Researcher: An exposed leucine, with arginines nearby, marks this largely helical site on a TPR-like protein from leotiomyceta. The binder is a nanobody.

The target, possibly one domain of the protein: GAEHTSTLDTVNNLGNLYSNQGKMAEAEEMYVRALRGKEKAWGAEHTSTLATVNNLGSLYKIQGKLAEAEVMYLRALRGYEKLSWASPTRIESLKESLLSVRQQL

The starting nanobody: EVQLVESGGGVVQPGGSLRLSCAASGFTIEDYFLYWYRQAAGIERELIASIDPDGTATYVDSVKGRFTISRDNSENTMYLQMNSLRAEDTGLYYCAAIDPYTIIIKRYWGQGTLVTVSS

Predicted structure:
Amino acid sequence: GAEHTSTLDTVNNLGNLYSNQGKMAEAEEMYVRALRGKEKAWGAEHTSTLATVNNLGSLYKIQGKLAEAEVMYLRALRGYEKLSWASPTRIESLKESLLSVRQQL
Amino acid sequence: EVQLVESGGGVVQPGGSLRLSCAASGFTIEDYFLYWYRQAAGIERELIASIDPDGTATYVDSVKGRFTISRDNSENTMYLQMNSLRAEDTGLYYCAAIDPYTIIIKRYWGQGTLVTVSS
Repeated sequence: GAEHTSTLDTVNNLGNLYSNQGKMAEAEEMYVRALRGKEKAWGAEHTSTLATVNNLGSLYKIQGKLAEAEVMYLRALRGYEKLSWASPTRIESLKESLLSVRQQL
Repeated sequence: EVQLVESGGGVVQPGGSLRLSCAASGFTIEDYFLYWYRQAAGIERELIASIDPDGTATYVDSVKGRFTISRDNSENTMYLQMNSLRAEDTGLYYCAAIDPYTIIIKRYWGQGTLVTVSS
């Protein structure tokens, strides 16, 4: 079903595709669906869940929804910072994204 | 029921100070993003300051150095200290809150408190 783990990654990737096509409403629907399923399957702090949170942040930024982008980016950043094995590159990228959004608020 | 109630608005002379309060009920502010917005007559409501759950504050250029946003989780209240007030600071001030853990982001608003800067 839609909440199966491999299906959830596919749904997230469809979100990416729609976003690249400029189909913002369709992208959001896919990311929200993936996020809901990933939170149920693995919880709010799992790396796969946080990756979808990050994607929503980027989508909100593209739409000019800067406060919503800030919320998603900080949520993802705080989640990754709690993981001792989290990628330093991912954390640095999120810090840059958060700074960029905050400068435009 | 989630509610935000602003207070502390009033009439003040240019160069004066005011402290606005935003009291929250129906939720605890600890994990929320909190915001102050300002709406001058005939203008859209604009974000002027934010404070995240960790206490990190962000300001627009027009208020930076003059306004200070803060939170007091034990009193479930957010504040805006406004110093060196100018006529252009006149407007209706709103607090807002966002719960970061909802899947669809929802912004909660207060009803506003009026600040008038005039001689």

Modeller: The complex structures are predictions, and every effect on binding is computed from them rather than measured. Numbering runs sequentially along each chain, without an antibody scheme.

Researcher: In CDR1, Phe33 rests against target Glu70, Val71 and Leu74. What does F33I do?

Modeller: It is predicted to be strongly deleterious, and the mutant has no reliable placement. Isoleucine is also hydrophobic, but probably cannot cover this patch as a flat ring does.

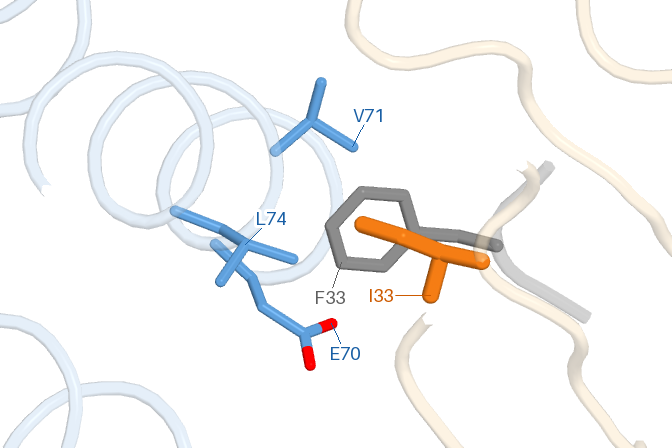
F33I beside target Glu70, Val71 and Leu74, with the old side chain gray, the new one orange and target residues blue. Here and below, any dashes link polar atoms that lie close in one sampled model; only those that persist from model to model count as bonds in the text.

Researcher: CDR3 Arg107 forms a salt bridge with target Glu68. How about R107K?

Modeller: That is predicted to be neutral, so the starting design remains the template, the best design so far. Lysine keeps the bridge, which likely explains the tolerance.

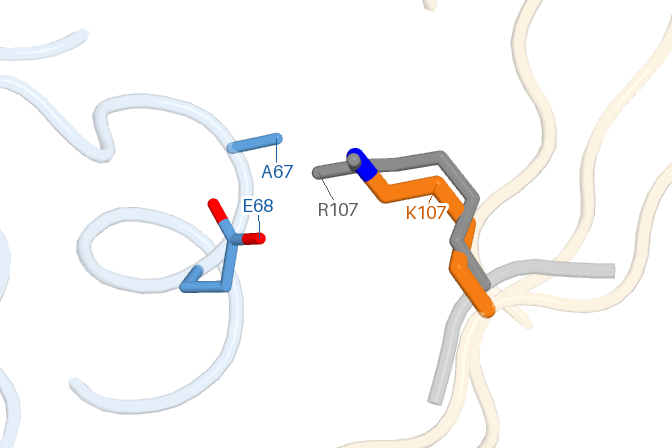
R107K near target Ala67 and Glu68.

Researcher: CDR2 Asp52 touches target Leu74 and pairs with Arg102, while CDR3 Tyr101 lies against target Arg75. What of D52N/Y101V?

Modeller: The modelled interaction gets much weaker, with no trustworthy pose. Losing either the charge or the ring could be responsible.

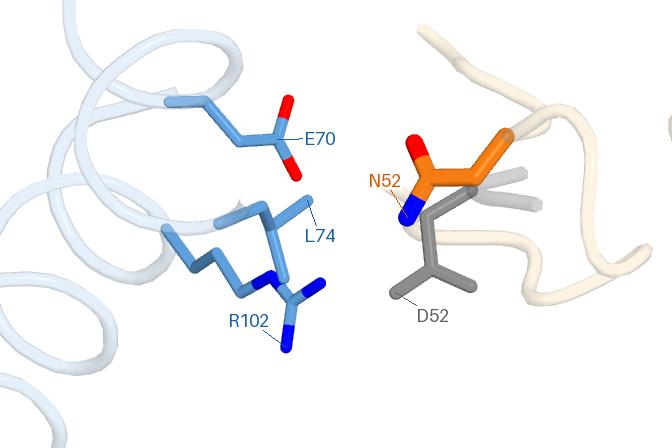
D52N with target Glu70, Leu74 and Arg102.

Researcher: D54W/T56W replaces two CDR2 residues: Asp54, salt-bridged to target Arg78, and Thr56, which touches target Arg102.

Modeller: The pair is expected to reduce affinity. The resulting geometry is uncertain, but two tryptophans may crowd the loop while removing a charge suited to the target's arginines.

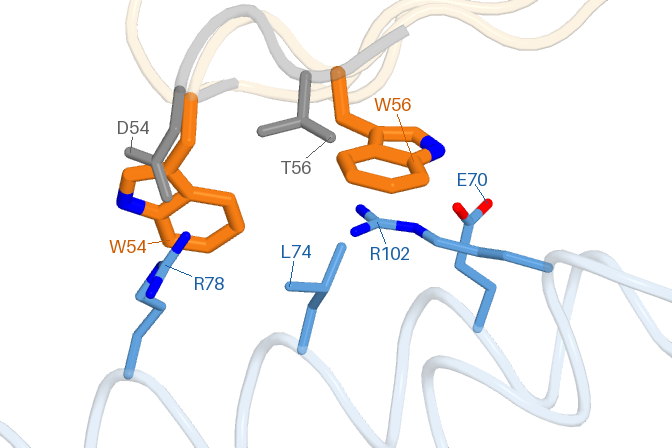
D54W/T56W near target Glu70, Leu74, Arg78 and Arg102.

Researcher: In CDR3, Ile104 only grazes target Val32, and Arg107 pairs with target Glu68. What happens with I104R/R107H?

Modeller: It is predicted to be strongly beneficial and becomes the template. Arg104 bridges to target Glu29 and lies against Val32, though close to the like charge of Arg36. His107 touches target Glu68 without a salt bridge. Arginine's long reach plausibly helps, but neither change is tested alone.

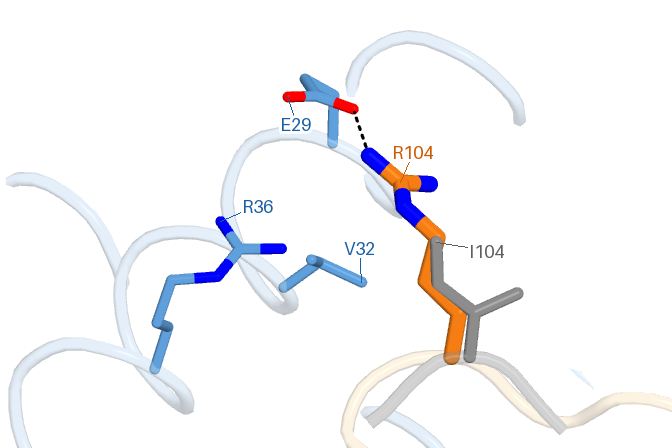
I104R among target Glu29, Val32 and Arg36.

Researcher: F33K/T58D changes the ring over target Glu70, Val71 and Leu74, plus CDR2 Thr58, which now touches target Arg102 and Leu105.

Modeller: Affinity is expected to fall sharply. Lys33 bridges to target Glu70 but leaves Val71 and sits near the positive Arg102. Asp58 finds no lasting partner, and binder Asp54 loses its bridge. The new ion pair apparently cannot repay those losses.

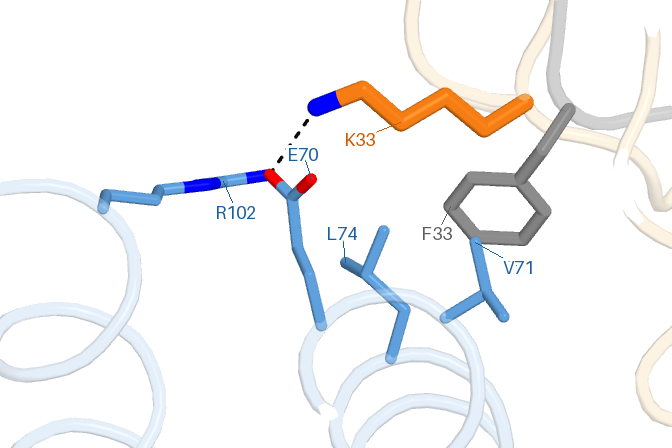
F33K with target Glu70, Val71, Leu74 and Arg102.

Researcher: CDR3 Ile103 contacts target Val32, Leu35, Arg36 and Glu39, while binder Ile105 contacts target Tyr60, Glu68, Val71 and Met72. And I103V/I105L?

Modeller: The prediction is neutral, and the template stays. Target Glu39 and Tyr60 drop out of contact, but the remaining aliphatic packing seems sufficient.

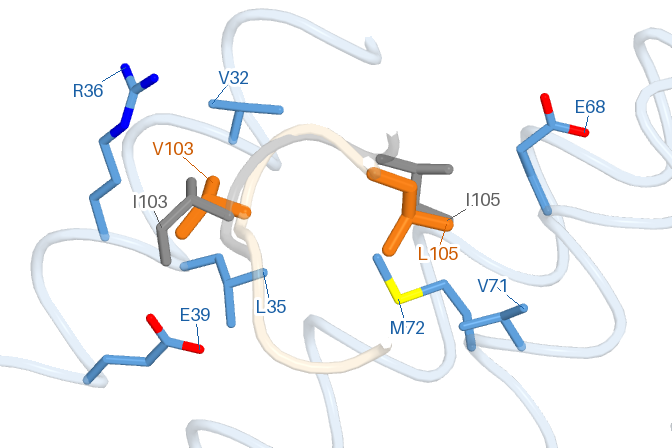
I103V/I105L against target Val32, Leu35, Arg36, Glu39, Glu68, Val71 and Met72.

Researcher: D52F/D54T replaces the aspartates paired with target Arg102 and Arg78. How does it fare?

Modeller: It is predicted to be highly deleterious, and no dependable complex emerges. Removing both negative charges probably leaves CDR2 poorly matched to those arginines.

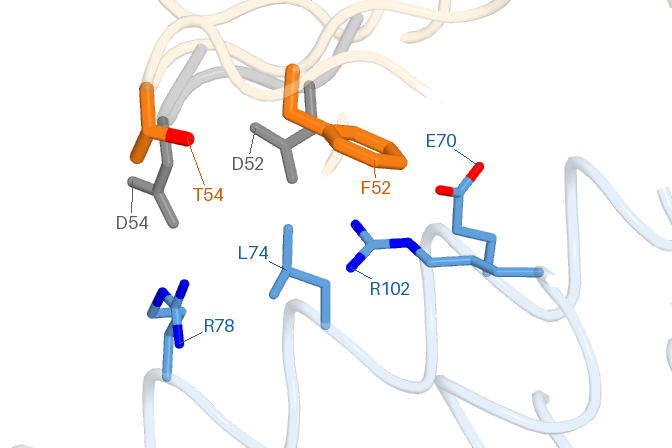
D52F/D54T laid onto the template's pose, near target Glu70, Leu74, Arg78 and Arg102.

Researcher: CDR3 Asp99 has no stable contact with the target. What about D99E/I103V, which also shortens the side chain on target Val32, Leu35, Arg36 and Glu39?

Modeller: The modelled interaction gets stronger, and both changes join the template. Glu99 just brushes target Val71, Val103 gives up target Glu39, and binder Ile98 gains target Ala67. These small shifts do not clearly explain the gain or show which change earns it.

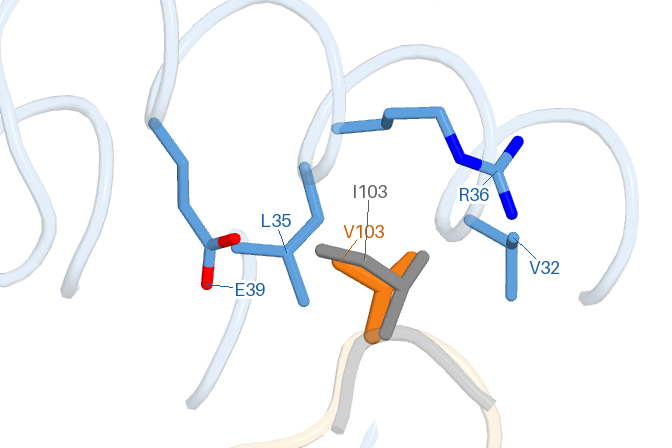
I103V beside target Val32, Leu35, Arg36 and Glu39.

Researcher: CDR2 Ser50 scarcely reaches target Glu70 and Leu105. What does S50K bring?

Modeller: It is expected to reduce affinity. Lys50 bridges to target Glu70 but approaches Arg102, and binder Phe33, Asp52 and Thr58 each lose some packing. Repulsion and disturbed neighbours likely outweigh the bridge.

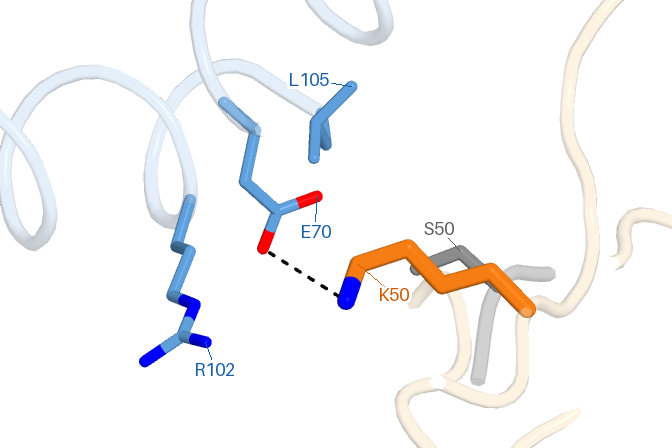
S50K near target Glu70, Arg102 and Leu105.

Researcher: In this template, CDR3 Pro100 only skims target Val71 and Arg75. What about P100I?

Modeller: It is predicted to be beneficial and is carried forward. Ile100 settles against target Leu74, Arg75 and Arg78. Binder Asp31 gains a bridge to target Arg78, although binder Val60 and Ile98 lose contact with target Leu105 and Ala67, respectively. Isoleucine probably fills space beside the leucine and the nonpolar stems of the arginines.

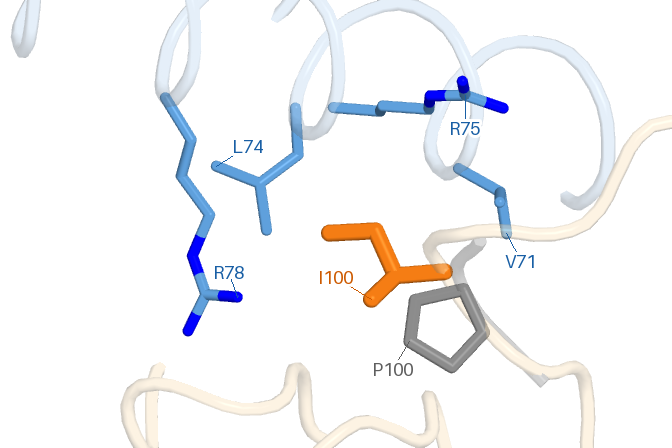
P100I with target Val71, Leu74, Arg75 and Arg78.

Researcher: F33Y/R104Y adds a hydroxyl to the ring on target Glu70, Val71 and Leu74, and replaces the arginine on target Glu29 and Val32.

Modeller: The modelled interaction gets far weaker, and the pose is unresolved. The hydroxyl may fit poorly, the loss of the salt bridge may matter, or both.

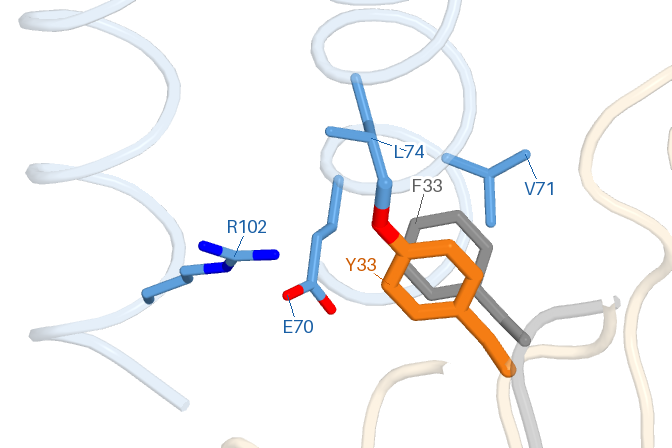
F33Y beside target Glu70, Val71, Leu74 and Arg102.

Researcher: Binder Tyr101 touches target Arg75 and hydrogen-bonds to Arg78, while binder Val103 sits on target Val32, Leu35 and Arg36. What follows from Y101I/V103D?

Modeller: A large loss of affinity is expected. Ile101 keeps target Arg75 but loses the hydrogen bond. Asp103 bridges to target Arg36, yet leaves Val32 and lies near the negative Glu39. A carboxylate may suit this partly hydrophobic patch badly, though either change could contribute.

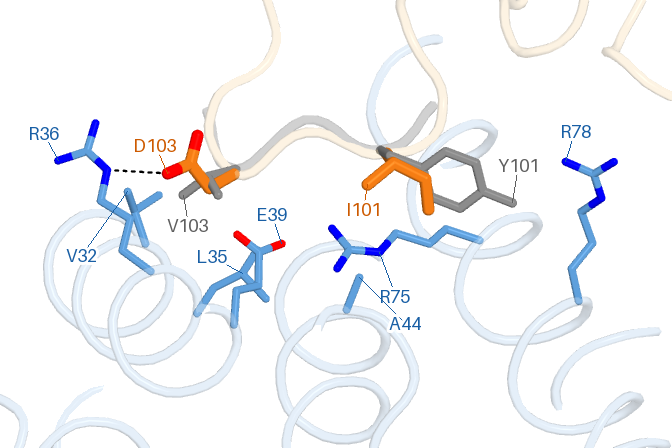
Y101I/V103D with target Val32, Leu35, Arg36, Glu39, Arg75 and Arg78.

Researcher: T56D/I100P changes the threonine on target Arg102 and the isoleucine on target Leu74, Arg75 and Arg78.

Modeller: This mutant is predicted to be deleterious. Asp56 makes no persistent contact, and Pro100 hardly reaches the target. Binder Asp31 and Tyr101 lose their links to target Arg78. Despite some contacts gained elsewhere, the result fits the earlier preference for isoleucine over proline.

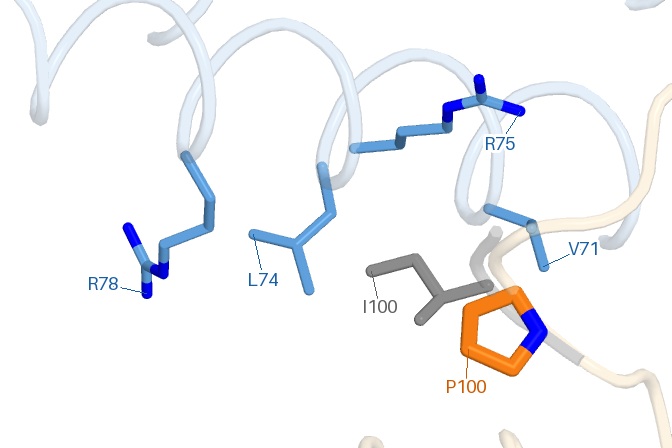
I100P near target Val71, Leu74, Arg75 and Arg78.

Researcher: And D52I/P53L? Binder Asp52 meets target Leu74 and Arg102, while its neighbour Pro53 lightly touches target Leu74 and Arg78.

Modeller: It is expected to reduce affinity greatly, and the binder cannot be placed with confidence. Losing the Asp52 salt bridge is again a plausible cause, though replacing proline could also reshape the loop.

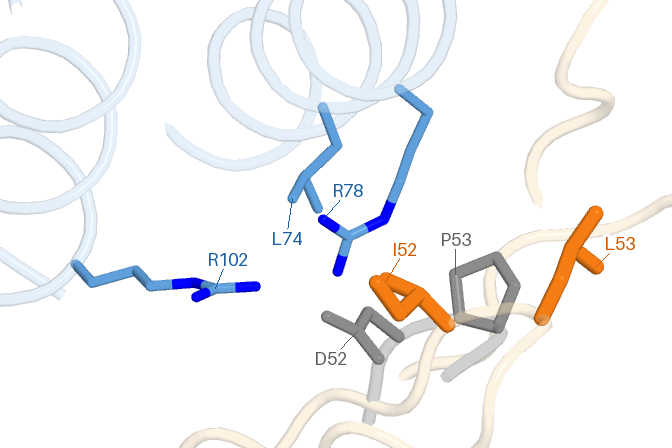
D52I/P53L beside target Leu74, Arg78 and Arg102.

Researcher: T56Q/I100N puts amides where threonine touches target Arg102 and isoleucine touches target Leu74, Arg75 and Arg78.

Modeller: The modelled interaction gets weaker. Gln56 still reaches target Arg102, but Asn100 holds no consistent contact, and target Arg78 loses binder Asp31 and Tyr101. Polar asparagine is probably a poor substitute for hydrophobic packing.

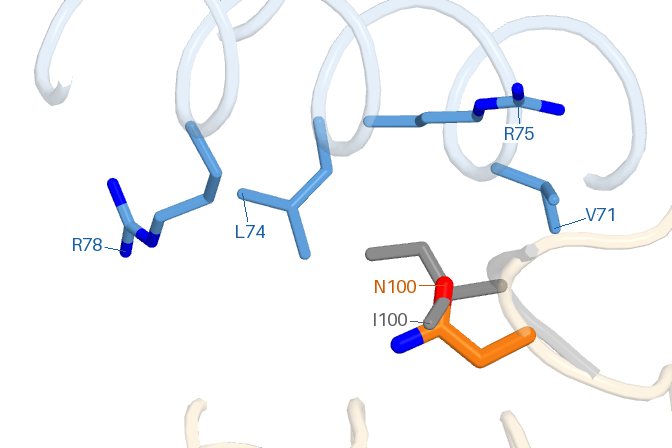
I100N with target Val71, Leu74, Arg75 and Arg78.

Researcher: What about D54Q/I100F, changing that same isoleucine along with the aspartate paired with target Arg78?

Modeller: It is predicted to be deleterious. Phe100 still covers target Leu74, Arg75 and Arg78, and Gln54 touches Arg78. However, that arginine loses its salt bridges and its hydrogen bond from binder Tyr101, suggesting that packing alone does not satisfy it.

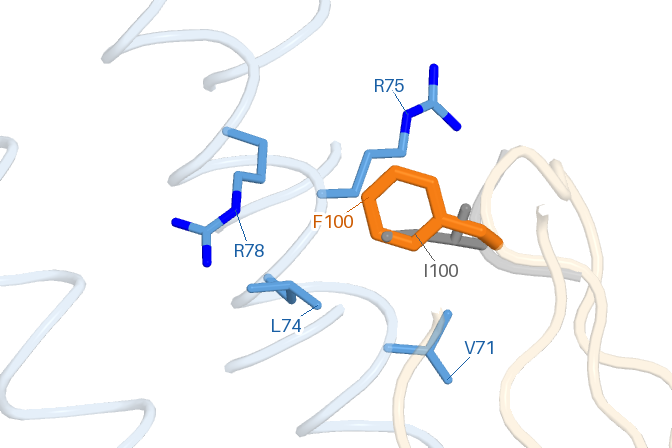
I100F against target Val71, Leu74, Arg75 and Arg78.

Researcher: F33S/Y35I replaces two CDR1 rings: Phe33 on target Glu70, Val71 and Leu74, and Tyr35 on target Ala67.

Modeller: Predicted affinity drops steeply, with no convincing pose. The smaller side chains presumably leave this stretch of helix uncovered.

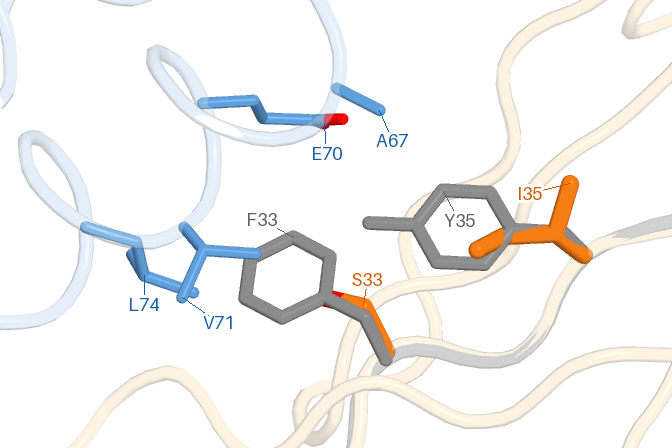
F33S/Y35I laid onto the template's pose, near target Ala67, Glu70, Val71 and Leu74.

Researcher: What does I100Y do alone, where isoleucine meets target Leu74, Arg75 and Arg78?

Modeller: It is expected to reduce affinity. Tyr100 keeps target Leu74 and Arg75 but not Arg78, which also loses binder Asp31 and Tyr101. Tyr101 now reaches target Ala44 and Glu45. The larger ring seems to disrupt the arrangement around that arginine.

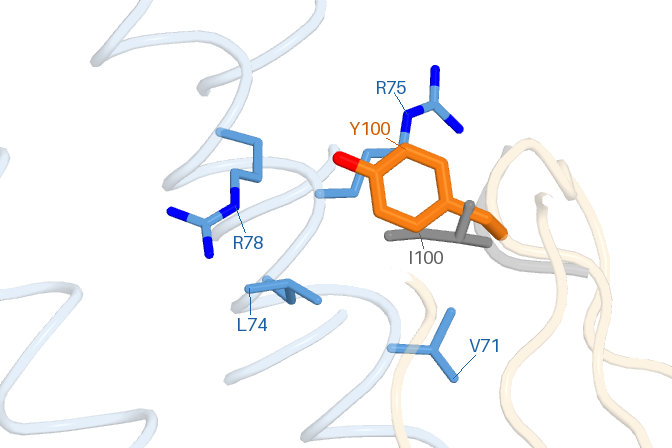
I100Y beside target Val71, Leu74, Arg75 and Arg78.

Researcher: Which design comes out best overall?

Modeller: The template carrying D99E/P100I/I103V/I104R/R107H. Its modelled interaction is much stronger than the starting design's, and its interface is confidently predicted.

Its sequence: EVQLVESGGGVVQPGGSLRLSCAASGFTIEDYFLYWYRQAAGIERELIASIDPDGTATYVDSVKGRFTISRDNSENTMYLQMNSLRAEDTGLYYCAAIEIYTVRIKHYWGQGTLVTVSS

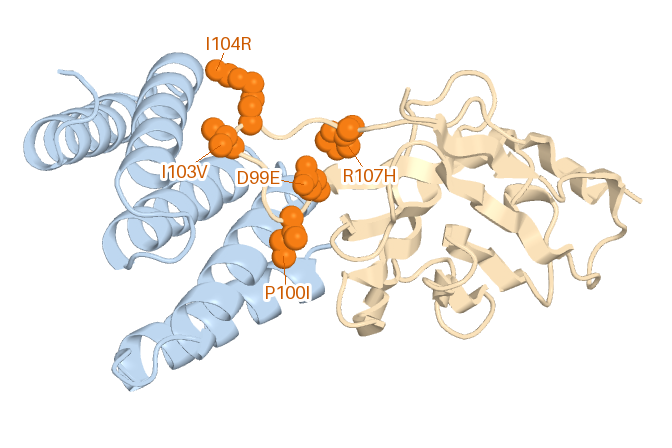
The whole final complex, with the target pale blue, the binder pale orange and the side chains that differ from the start as orange spheres.

Researcher: So what does this target want from a binder?

Modeller: The predictions favor a hydrophobic centre, with binder Phe33 over target Val71 and Leu74, and isoleucine at 100 against target Leu74, Arg75 and Arg78. Aliphatic residues at binder positions 103 and 105 extend the packing toward target Leu35 and Met72, with some latitude in shape.

Around that centre, they favor complementary polar groups: binder Asp52 for target Arg102, binder Asp31, Asp54 and Tyr101 for target Arg78, and binder Arg104, introduced together with His107, for target Glu29. Those assignments rest on contacts and paired changes, so they are less certain individually.

They disfavor replacing binder Phe33, stripping the CDR2 aspartates, or putting proline or tyrosine at 100, and probably asparagine or phenylalanine there too. They also disfavor salt bridges gained at the cost of packing, as with lysine at 33 or 50 and aspartate at 103. Binder Arg104 sits near a like charge just as those do, but it adds packing along with its bridge.